# Tuning an antibody Fv against a phosphotransferase system IIA component

Target, phosphotransferase system IIA component: MIVEFSQGKVIVTPHEVVVRLKGSVATFQAQVDALQLILPACVLSANGAECKWSVKLDNSQQIQTIADQTSIEVLSL

Starting Fv, with each chain numbered sequentially: VH: QVKLQQSGAEFVKAGASVKLSCKTSGYPFSKLLLHWVKQSPGQGLEWIGEIVPEEGYINYNQKFKGKATLTVDKSSSTAYMHLNSLTSEDSAVYYCTSLTNSSDSWGQGTTVTVSS VL: DIELTQSPLSLPVSLGDQASISCTSSQSYVSPNRPPQLHWYLQKPGQSPKLLIYTVSNRASGVPDRFSGSGSGTDFTLKISRVEAADLGIYFCSQAYGLLITFGGGTKLEIK

Backbone model:
């Protein structure tokens, strides 16, 4: 499944999430179990085996859509 | 809800190749994650791999790397699976599916029968 | 890779009986951010598989409440409180872990 946002696309699978920024300038990947979804800041963050990264999405619905597809608990911070 | 319509049964000789199709409708093709699943006679279900039509994202079960190739045709909203170098072990029903954590859609399955 | 072992392989029942199907994972699935991604599918005779229970215990849309799922660690159970003719078929458990989706070997629910 794809979640589109202003800076690119988030590819969501049962196993992993892949973030592709516009213009193919960067790609980030993490297993679903290494992800956090954070509101109200709208942050998708990863603490993966090989790197840590975070991406700010545009709105809470994009975060909730990823949560619904992955069953990740959304953190209210 | 996405609808998945698969191509008809295939009867092929060992060593040949086959290309199975899965036409989608009722949901934007660009947003789909499509899976392919094998069901062998007397065996359970085996996941072959997954493809995102618009992004060139493909992930294979290592067991099927070299056997199966997943492609798409965006203009026809159709996904394809190519199976090469067929043997009797490839005789099975093959499904295309759209799986999420809380919902699913399955094609009707395509039976492939490989004769020696 | 994680293996899923189902028991029994065949489960003969009378209509109205309670049925119980076991799925055992070769590894304990523990995640700090989500529940186990263990699902149940029913394949009725002549049909494609269809999602029945997702994420251990949640019924898919349109699934009657006589179906329930439970479990944790390595051991998961699907229960049917009162079997109906429409419930006959093959039940598969599945899970997503690492880069794979895996399925159990199936349990055939049949009359008698």
């Amino acid at each position: 499944m794809i979640v589109e946002f202003s800076q690119g696309k988030v590819i969501v699978t049962p196993h992993e999430v892949v973030v592709r920024l516009k213009g193919s300038v960067a790609t980030f990947q993490a297993q679903v179990d290494a992800l956090q979804l954070i509101l109200p800041a709208c942050v998708l963050s990863a603490n993966g085996a090989e790197c840590k990264w975070s991406v700010k999405l545009d709105n809470s619905q994009q975060i909730q859509t990823i949560a619904d597809q992955t069953s990740i608990e959304v953190l209210s911070l | 809800q996405v609808k998945l319509q698969q191509s008809g049964a295939e009867f092929v000789k060992a060593g040949a190749s086959v290309k199975l199709s899965c036409k989608t409708s009722g949901y934007p093709f660009s947003k789909l994650l499509l899976h392919w699943v094998k069901q062998s006679p007397g065996q359970g279900l085996e996941w072959i791999g997954e493809i995102v039509p618009e992004e060139g994202y493909i992930n294979y079960n290592q067991k099927f790397k070299g056997k199966a190739t997943l492609t798409v045709d965006k203009s026809s909203s159709t996904a394809y699976m190519h199976l090469n170098s067929l043997t009797s072990e490839d005789s099975a029903v093959y499904y295309c599916t759209s799986l999420t954590n809380s919902s699913d859609s399955w094609g009707q399955g395509t039976t492939v029968t490989v004769s020696s | 890779d994680i293996e899923l072992t189902q028991s029994p392989l065949s489960l003969p029942v009378s209509l109205g009986d309670q049925a119980s199907i076991s799925c055992t994972s070769s590894q304990s699935y523990v995640s700090p951010n989500r529940p186990p991604q263990l699902h149940w599918y029913l394949q009725k005779p002549g049909q494609s598989p269809k999602l029945l229970i997702y994420t251990v215990s949640n019924r898919a849309s349109g699934v009657p409440d006589r179906f329930s799922g439970s479990g944790s660690g390595t051991d998961f159970t699907l229960k049917i409180s009162r079997v109906e003719a429409a419930d006959l078929g093959i039940y598969f458990c599945s899970q997503a872990y690492g880069l794979l989706i895996t399925f159990g070997g199936g349990t055939k629910l049949e009359i008698k």

All structures and binding outcomes here are computed predictions, not measurements.

## Mutant 1

Is binding better after heavy E55Y + T100V, or not?

Result: Not. It is predicted to be far worse than the baseline, the best design so far, which stays in place until beaten. Heavy E55, in CDR-H2, had salt-bridged strand residues K9 and R20 of the target, which neutral tyrosine cannot do. Heavy T100 had rested against target Q69. The mutant has no reliable pose, so blaming the lost charge is an inference.

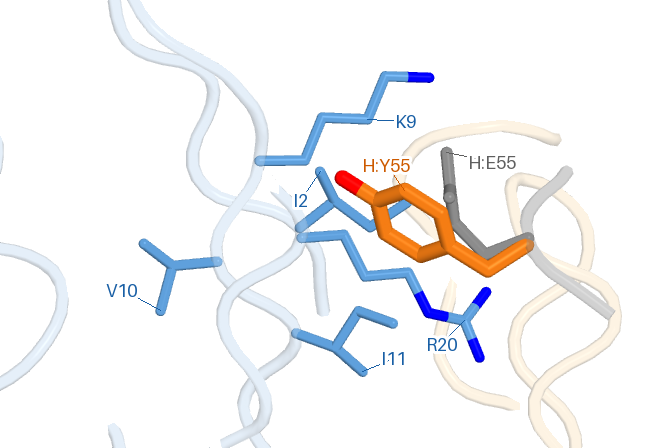
Heavy E55Y laid onto the earlier pose near target I2, K9, I11 and R20, with the old side chain gray, the new one orange and target residues blue. Each close-up shows one of several predicted models, with close polar atoms joined by dashes; the description keeps to bonds found in a majority of the models.

## Mutant 2

Following heavy S30K + Y57S and light Y29V + A96T, how does the binder compare with the baseline?

Result: Predicted binding is comparable. Heavy K30 gains a salt bridge to target E4, while heavy S57 gives up tyrosine's packing on target I11, T13 and E16 and its hydrogen bond to E16. Gain and loss may cancel. The light swaps hardly alter their contacts.

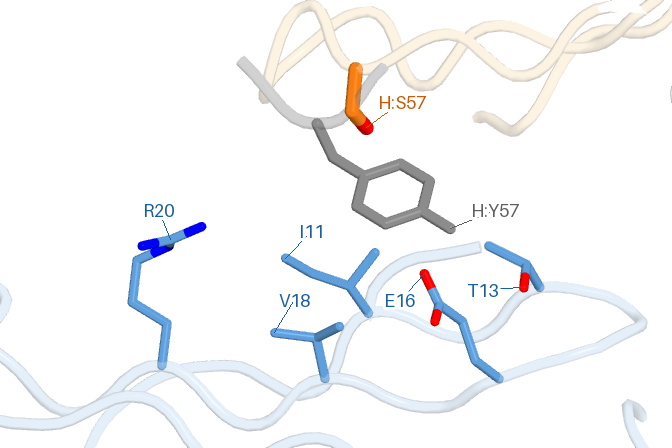
Heavy Y57S beside target I11, T13 and E16.

## Mutant 3

What would you expect heavy T100V + light L100T to do to binding?

Result: Probably nothing, by the prediction. Valine loses heavy T100's contact with target Q69, and light 100 only grazes target H15 either way. Since T100V is tolerated here, E55Y becomes the likelier culprit in mutant 1.

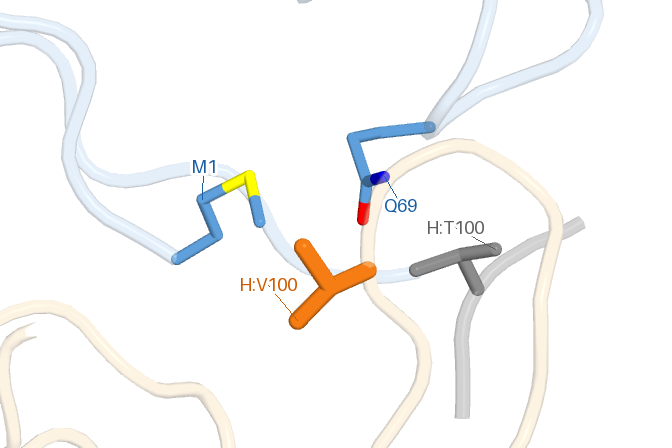
Heavy T100V near target M1 and Q69, with the old binder laid onto the new pose.

## Mutant 4

Does light A96S + L99Y improve binding, or not?

Result: Yes, it is predicted to, and this becomes the baseline. In CDR-L3, light L99 merely brushed target H15 and E16. Tyrosine packs against both and Q31, and hydrogen-bonds to target E16 and Q29. A ring with a hydroxyl seems to suit this polar patch, though light S96, still marginal to target P14 and H15, may contribute.

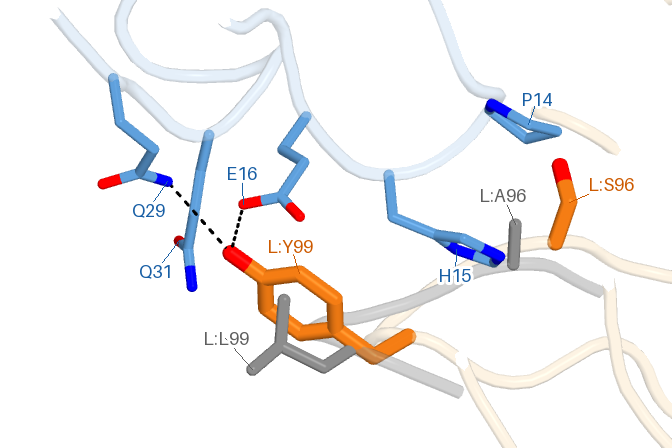
Light L99Y and A96S near target P14, H15, E16, Q29 and Q31.

## Mutant 5

After heavy S102R + light Y97H, how does binding compare?

Result: It is modelled as worse. Both positions were barely in contact; now heavy R102 salt-bridges target D68 and light H97 hydrogen-bonds to target D33. However, light S31 loses its own bond to D33, and light N33 its bond to the target V32 backbone. These losses may outweigh the gains.

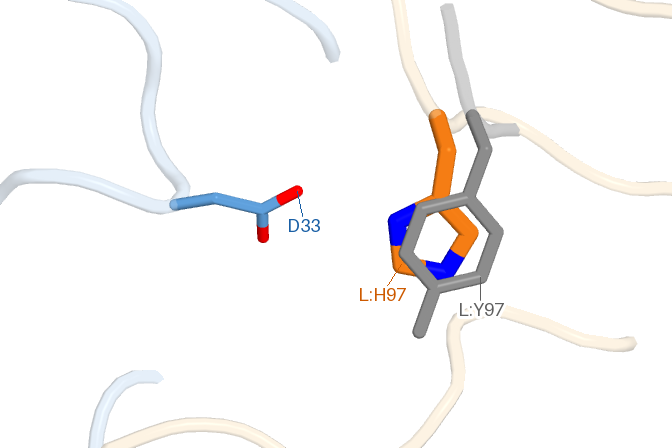
Light Y97H beside target D33.

## Mutant 6

What should heavy E50L + E55F do to binding?

Result: Weaken it greatly, the prediction says, leaving no dependable pose. Heavy E50 only skirted target T13, P14 and H15, whereas heavy E55 held the bridges to target K9 and R20. Both aromatic replacements have now fared badly, suggesting that this site wants an acid, although neither was tested alone.

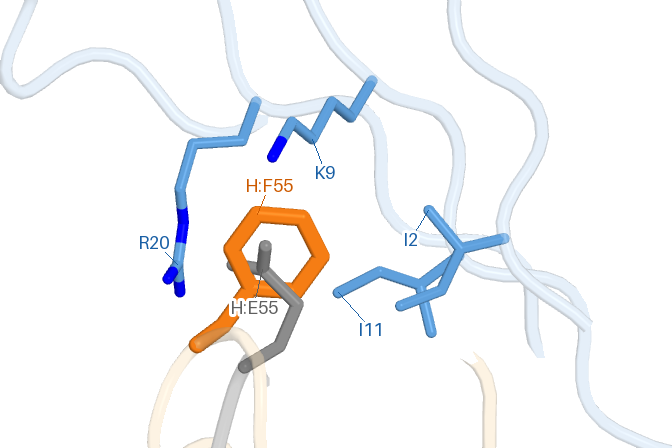
Heavy E55F near target I2, K9, I11 and R20.

## Mutant 7

Is binding better with heavy Y27P + S102A and light S31A + Y99H, or not?

Result: Not. It is predicted to be worse. Light A31 lacks the hydroxyl that bonded to target D33. Light H99 hydrogen-bonds to target Q31 but loses tyrosine's packing and its bonds to target E16 and Q29. The heavy swaps remove only faint contacts, so the light chain probably matters more.

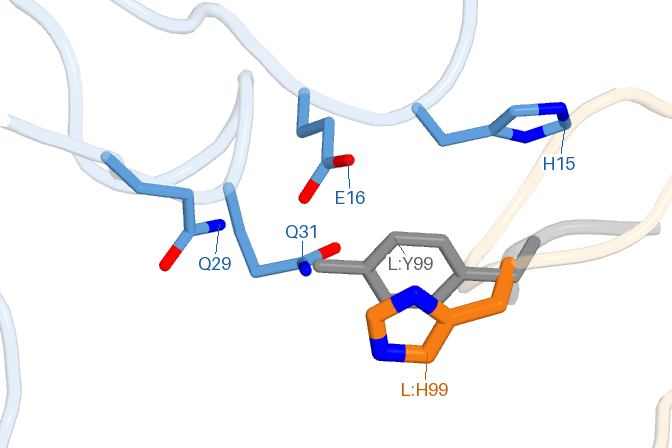
Light Y99H near target H15, E16, Q29 and Q31.

## Mutant 8

Following light R34K + Y99W, how does the binder measure up?

Result: Its predicted binding is far worse. In CDR-L1, lysine keeps the charge but loses arginine's salt bridge to target D33 and hydrogen bond to the target T70 backbone. Arginine's branched tip can serve several partners at once. Light W99 still packs on target E16 and Q31, but without tyrosine's hydrogen bonds. Either swap could be costly.

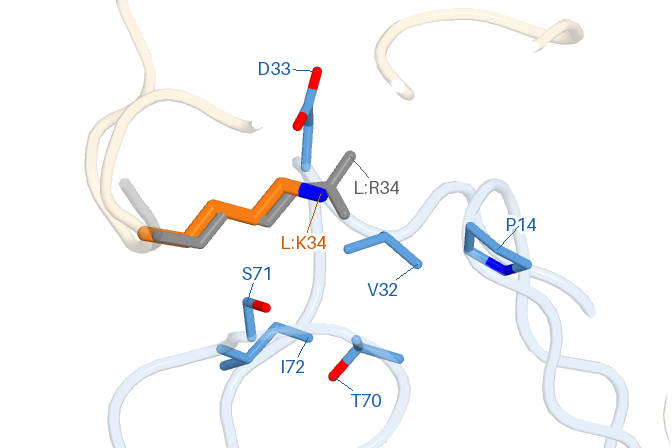
Light R34K among target V32, D33, T70, S71 and I72.

## Mutant 9

What do you expect from heavy E54D + S102R and light Y97H + G98K?

Result: Stronger predicted binding, and all four swaps join the baseline. Heavy R102 again pairs with target D68, and light H97 with target D33, but now the light S31 and N33 bonds survive. Light 98, previously out of contact, makes a backbone hydrogen bond to target H15. The shorter heavy D54 lets go of target I2 and K9. Set against mutant 5, adding E54D and G98K appears to tip the balance, though their shares are unknown.

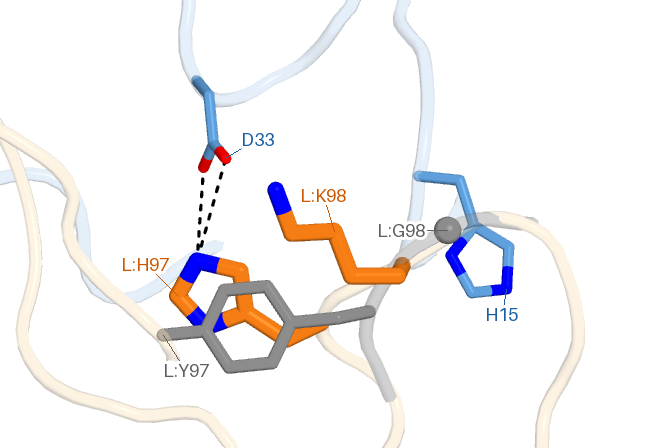
Light Y97H and G98K near target H15 and D33.

## Mutant 10

Does heavy Y27L + light R34D + P35L + S96D bind better, or not?

Result: Not. It is predicted to be far worse, with no trustworthy pose. Light D34 puts an acid where arginine paired with target D33, so repulsion is plausible. Light S96, whose backbone bonded to target H15 in the baseline, also turns acidic. The other two positions had little contact.

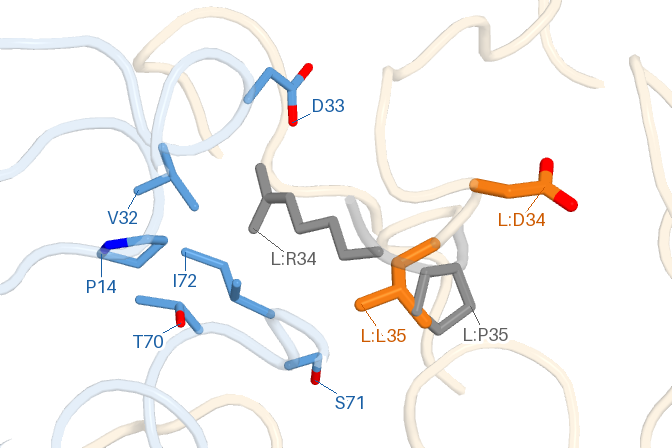
Light R34D and P35L laid onto the earlier pose near target V32, D33, T70 and S71.

## Mutant 11

With light S31E + Q37H, how does binding compare with the baseline?

Result: It is computed to be far worse. Light E31 replaces a hydrogen bond to target D33 with a nearby like charge. Light H37 loses glutamine's bond to target S71 and only grazes T70. Two polar links go, and the acids probably repel.

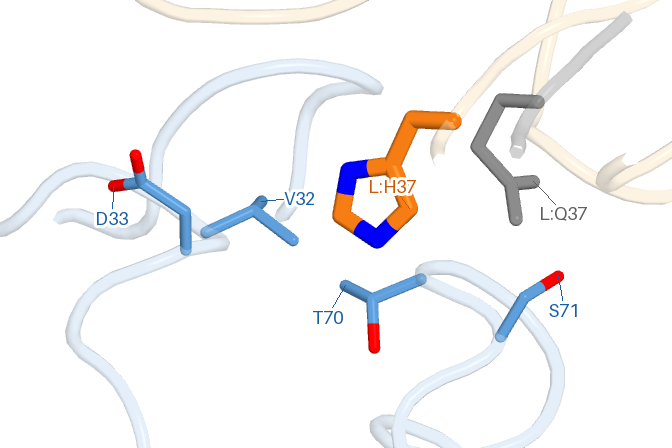
Light Q37H near target D33, T70 and S71.

## Mutant 12

What is the likely effect of heavy E50Q + light K98L?

Result: Weaker predicted binding. Heavy 50 stays marginal to target T13 and P14. Light L98 loses the backbone bond to target H15, and neighbouring light H97 loses its bond to target D33. Leucine has the same backbone groups as lysine, so the loop may have shifted.

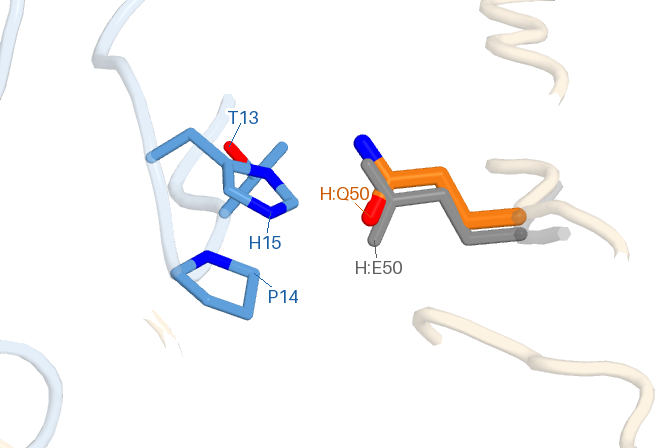
Heavy E50Q near target T13, P14 and H15.

## Mutant 13

Is binding better after heavy S30T + light S31D + R34Q + H97V, or not?

Result: Not. The prediction is worse. Light positions 31, 34 and 97 all give up their polar links to target D33. Light Q34 finds the target L35 backbone and light V97 packs on target V32 and D33, apparently too little compensation. Heavy 30 still just brushes target I2.

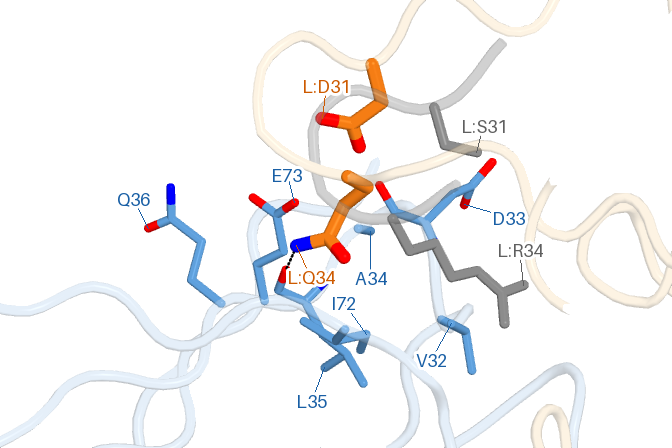
Light R34Q and S31D near target V32, D33, L35 and I72.

## Mutant 14

Following light S96A + L100S, where does the binder stand?

Result: Far below the baseline in predicted binding. Light A96 loses the backbone bond to target H15, and light S31 its bond to target D33. Light 100 remains peripheral. These changes hardly explain so large a drop; the swaps may unsettle CDR-L3.

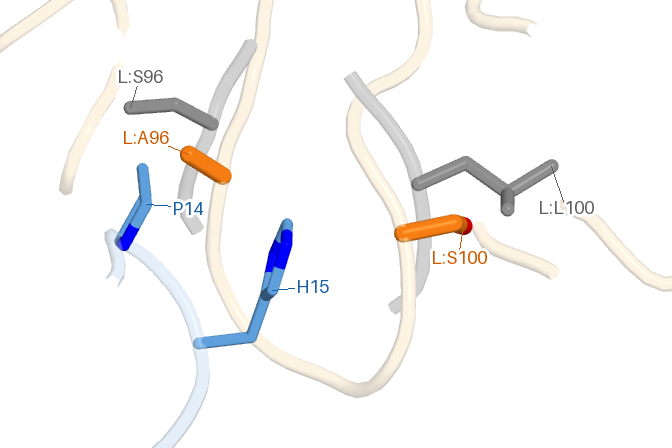
Light S96A and L100S near target P14 and H15.

## Mutant 15

What would heavy K31I + light P35K + H97L + K98G do to binding?

Result: Weaken it sharply, as modelled. Heavy I31 keeps the backbone bond to target I2 but cannot form lysine's salt bridge to target E4. Light L97 and S31 both lose their bonds to target D33. Light G98 retains the backbone bond to target H15, and light 35 stays marginal. The lost polar pairings are the likely cost.

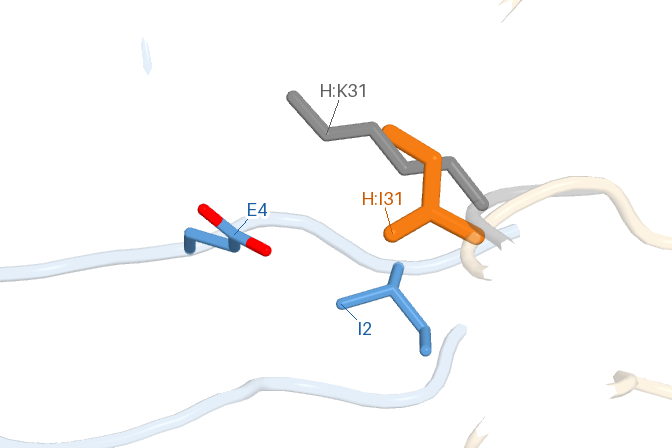
Heavy K31I beside target I2 and E4.

## Mutant 16

Does light S96A + K98G improve binding, or not?

Result: No, predicted binding is worse. Both positions lose their backbone bonds to target H15, and light S31 again releases target D33. Glycine kept its bond in mutant 15, so these bonds probably depend on the shape of the whole loop.

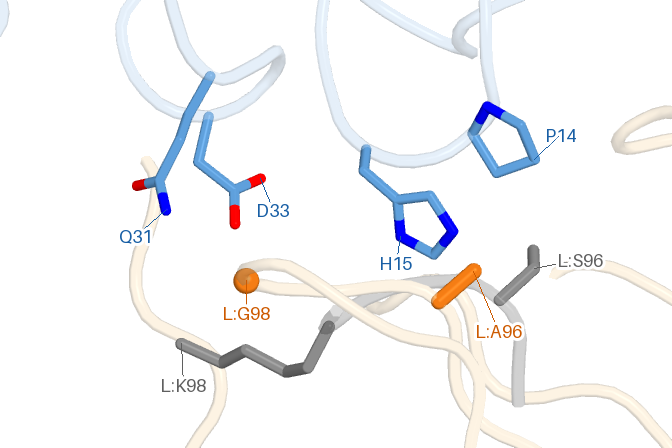
Light K98G and S96A near target P14, H15, Q31 and D33.

## Mutant 17

Following heavy S30T + light Y29F, how does the binder compare?

Result: It is predicted to bind better, and becomes the baseline. Heavy 30 only grazes target I2, and light 29 has no lasting target contact, before or after. The contacts do not explain the gain.

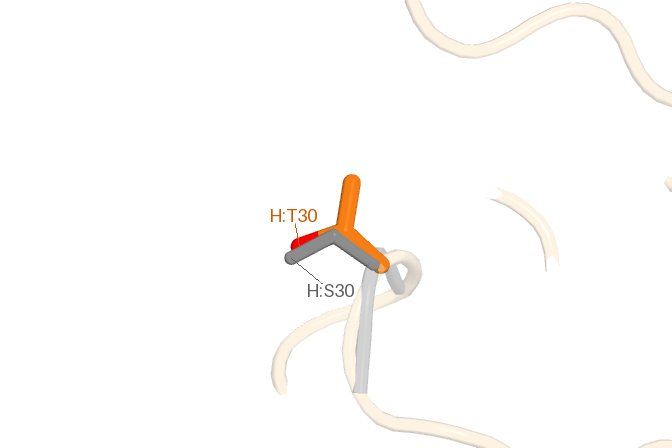
Heavy S30T, with no target residue close enough to be drawn.

## What this target wants

Mutant 17 is the overall best, with far better predicted binding than the start and a moderately confident interface. It carries heavy S30T + E54D + S102R and light Y29F + A96S + Y97H + G98K + L99Y.

Final sequence: VH: QVKLQQSGAEFVKAGASVKLSCKTSGYPFTKLLLHWVKQSPGQGLEWIGEIVPDEGYINYNQKFKGKATLTVDKSSSTAYMHLNSLTSEDSAVYYCTSLTNRSDSWGQGTTVTVSS VL: DIELTQSPLSLPVSLGDQASISCTSSQSFVSPNRPPQLHWYLQKPGQSPKLLIYTVSNRASGVPDRFSGSGSGTDFTLKISRVEAADLGIYFCSQSHKYLITFGGGTKLEIK

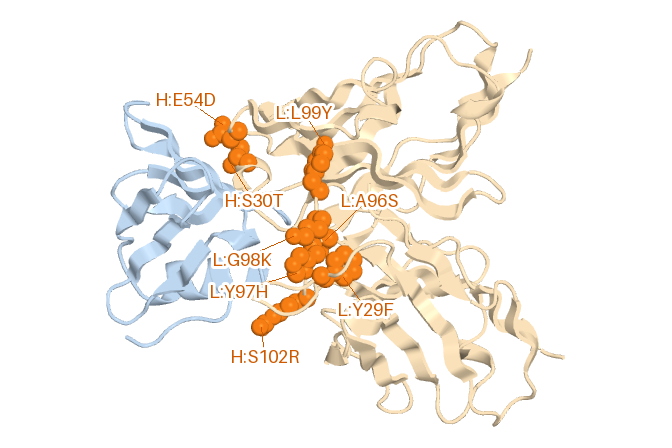
The final complex, with the target pale blue, the binder pale orange and side chains that differ from the start as orange spheres.

The predictions favor surrounding target D33 with hydrogen-bond donors and positive charge: light S31, R34, H97 and, in the final model, K98. Nearby, light N33 bonds to the target backbone and light Q37 to target S71.

On the heavy chain, they favor complementary charges: E55 against target K9 and R20, K31 against E4, and R102 against D68, though R102 improved matters only in combination. Heavy D54 also reaches target K9 in the final model.

Near target H15, they favor light S96 and tyrosine at light 99, although the final model keeps only the tyrosine's packing on H15.

The predictions argue against aromatics at heavy 55, acids at light 31 or 34, and even lysine in place of light R34. Since every mutant combined swaps, these preferences remain inferences.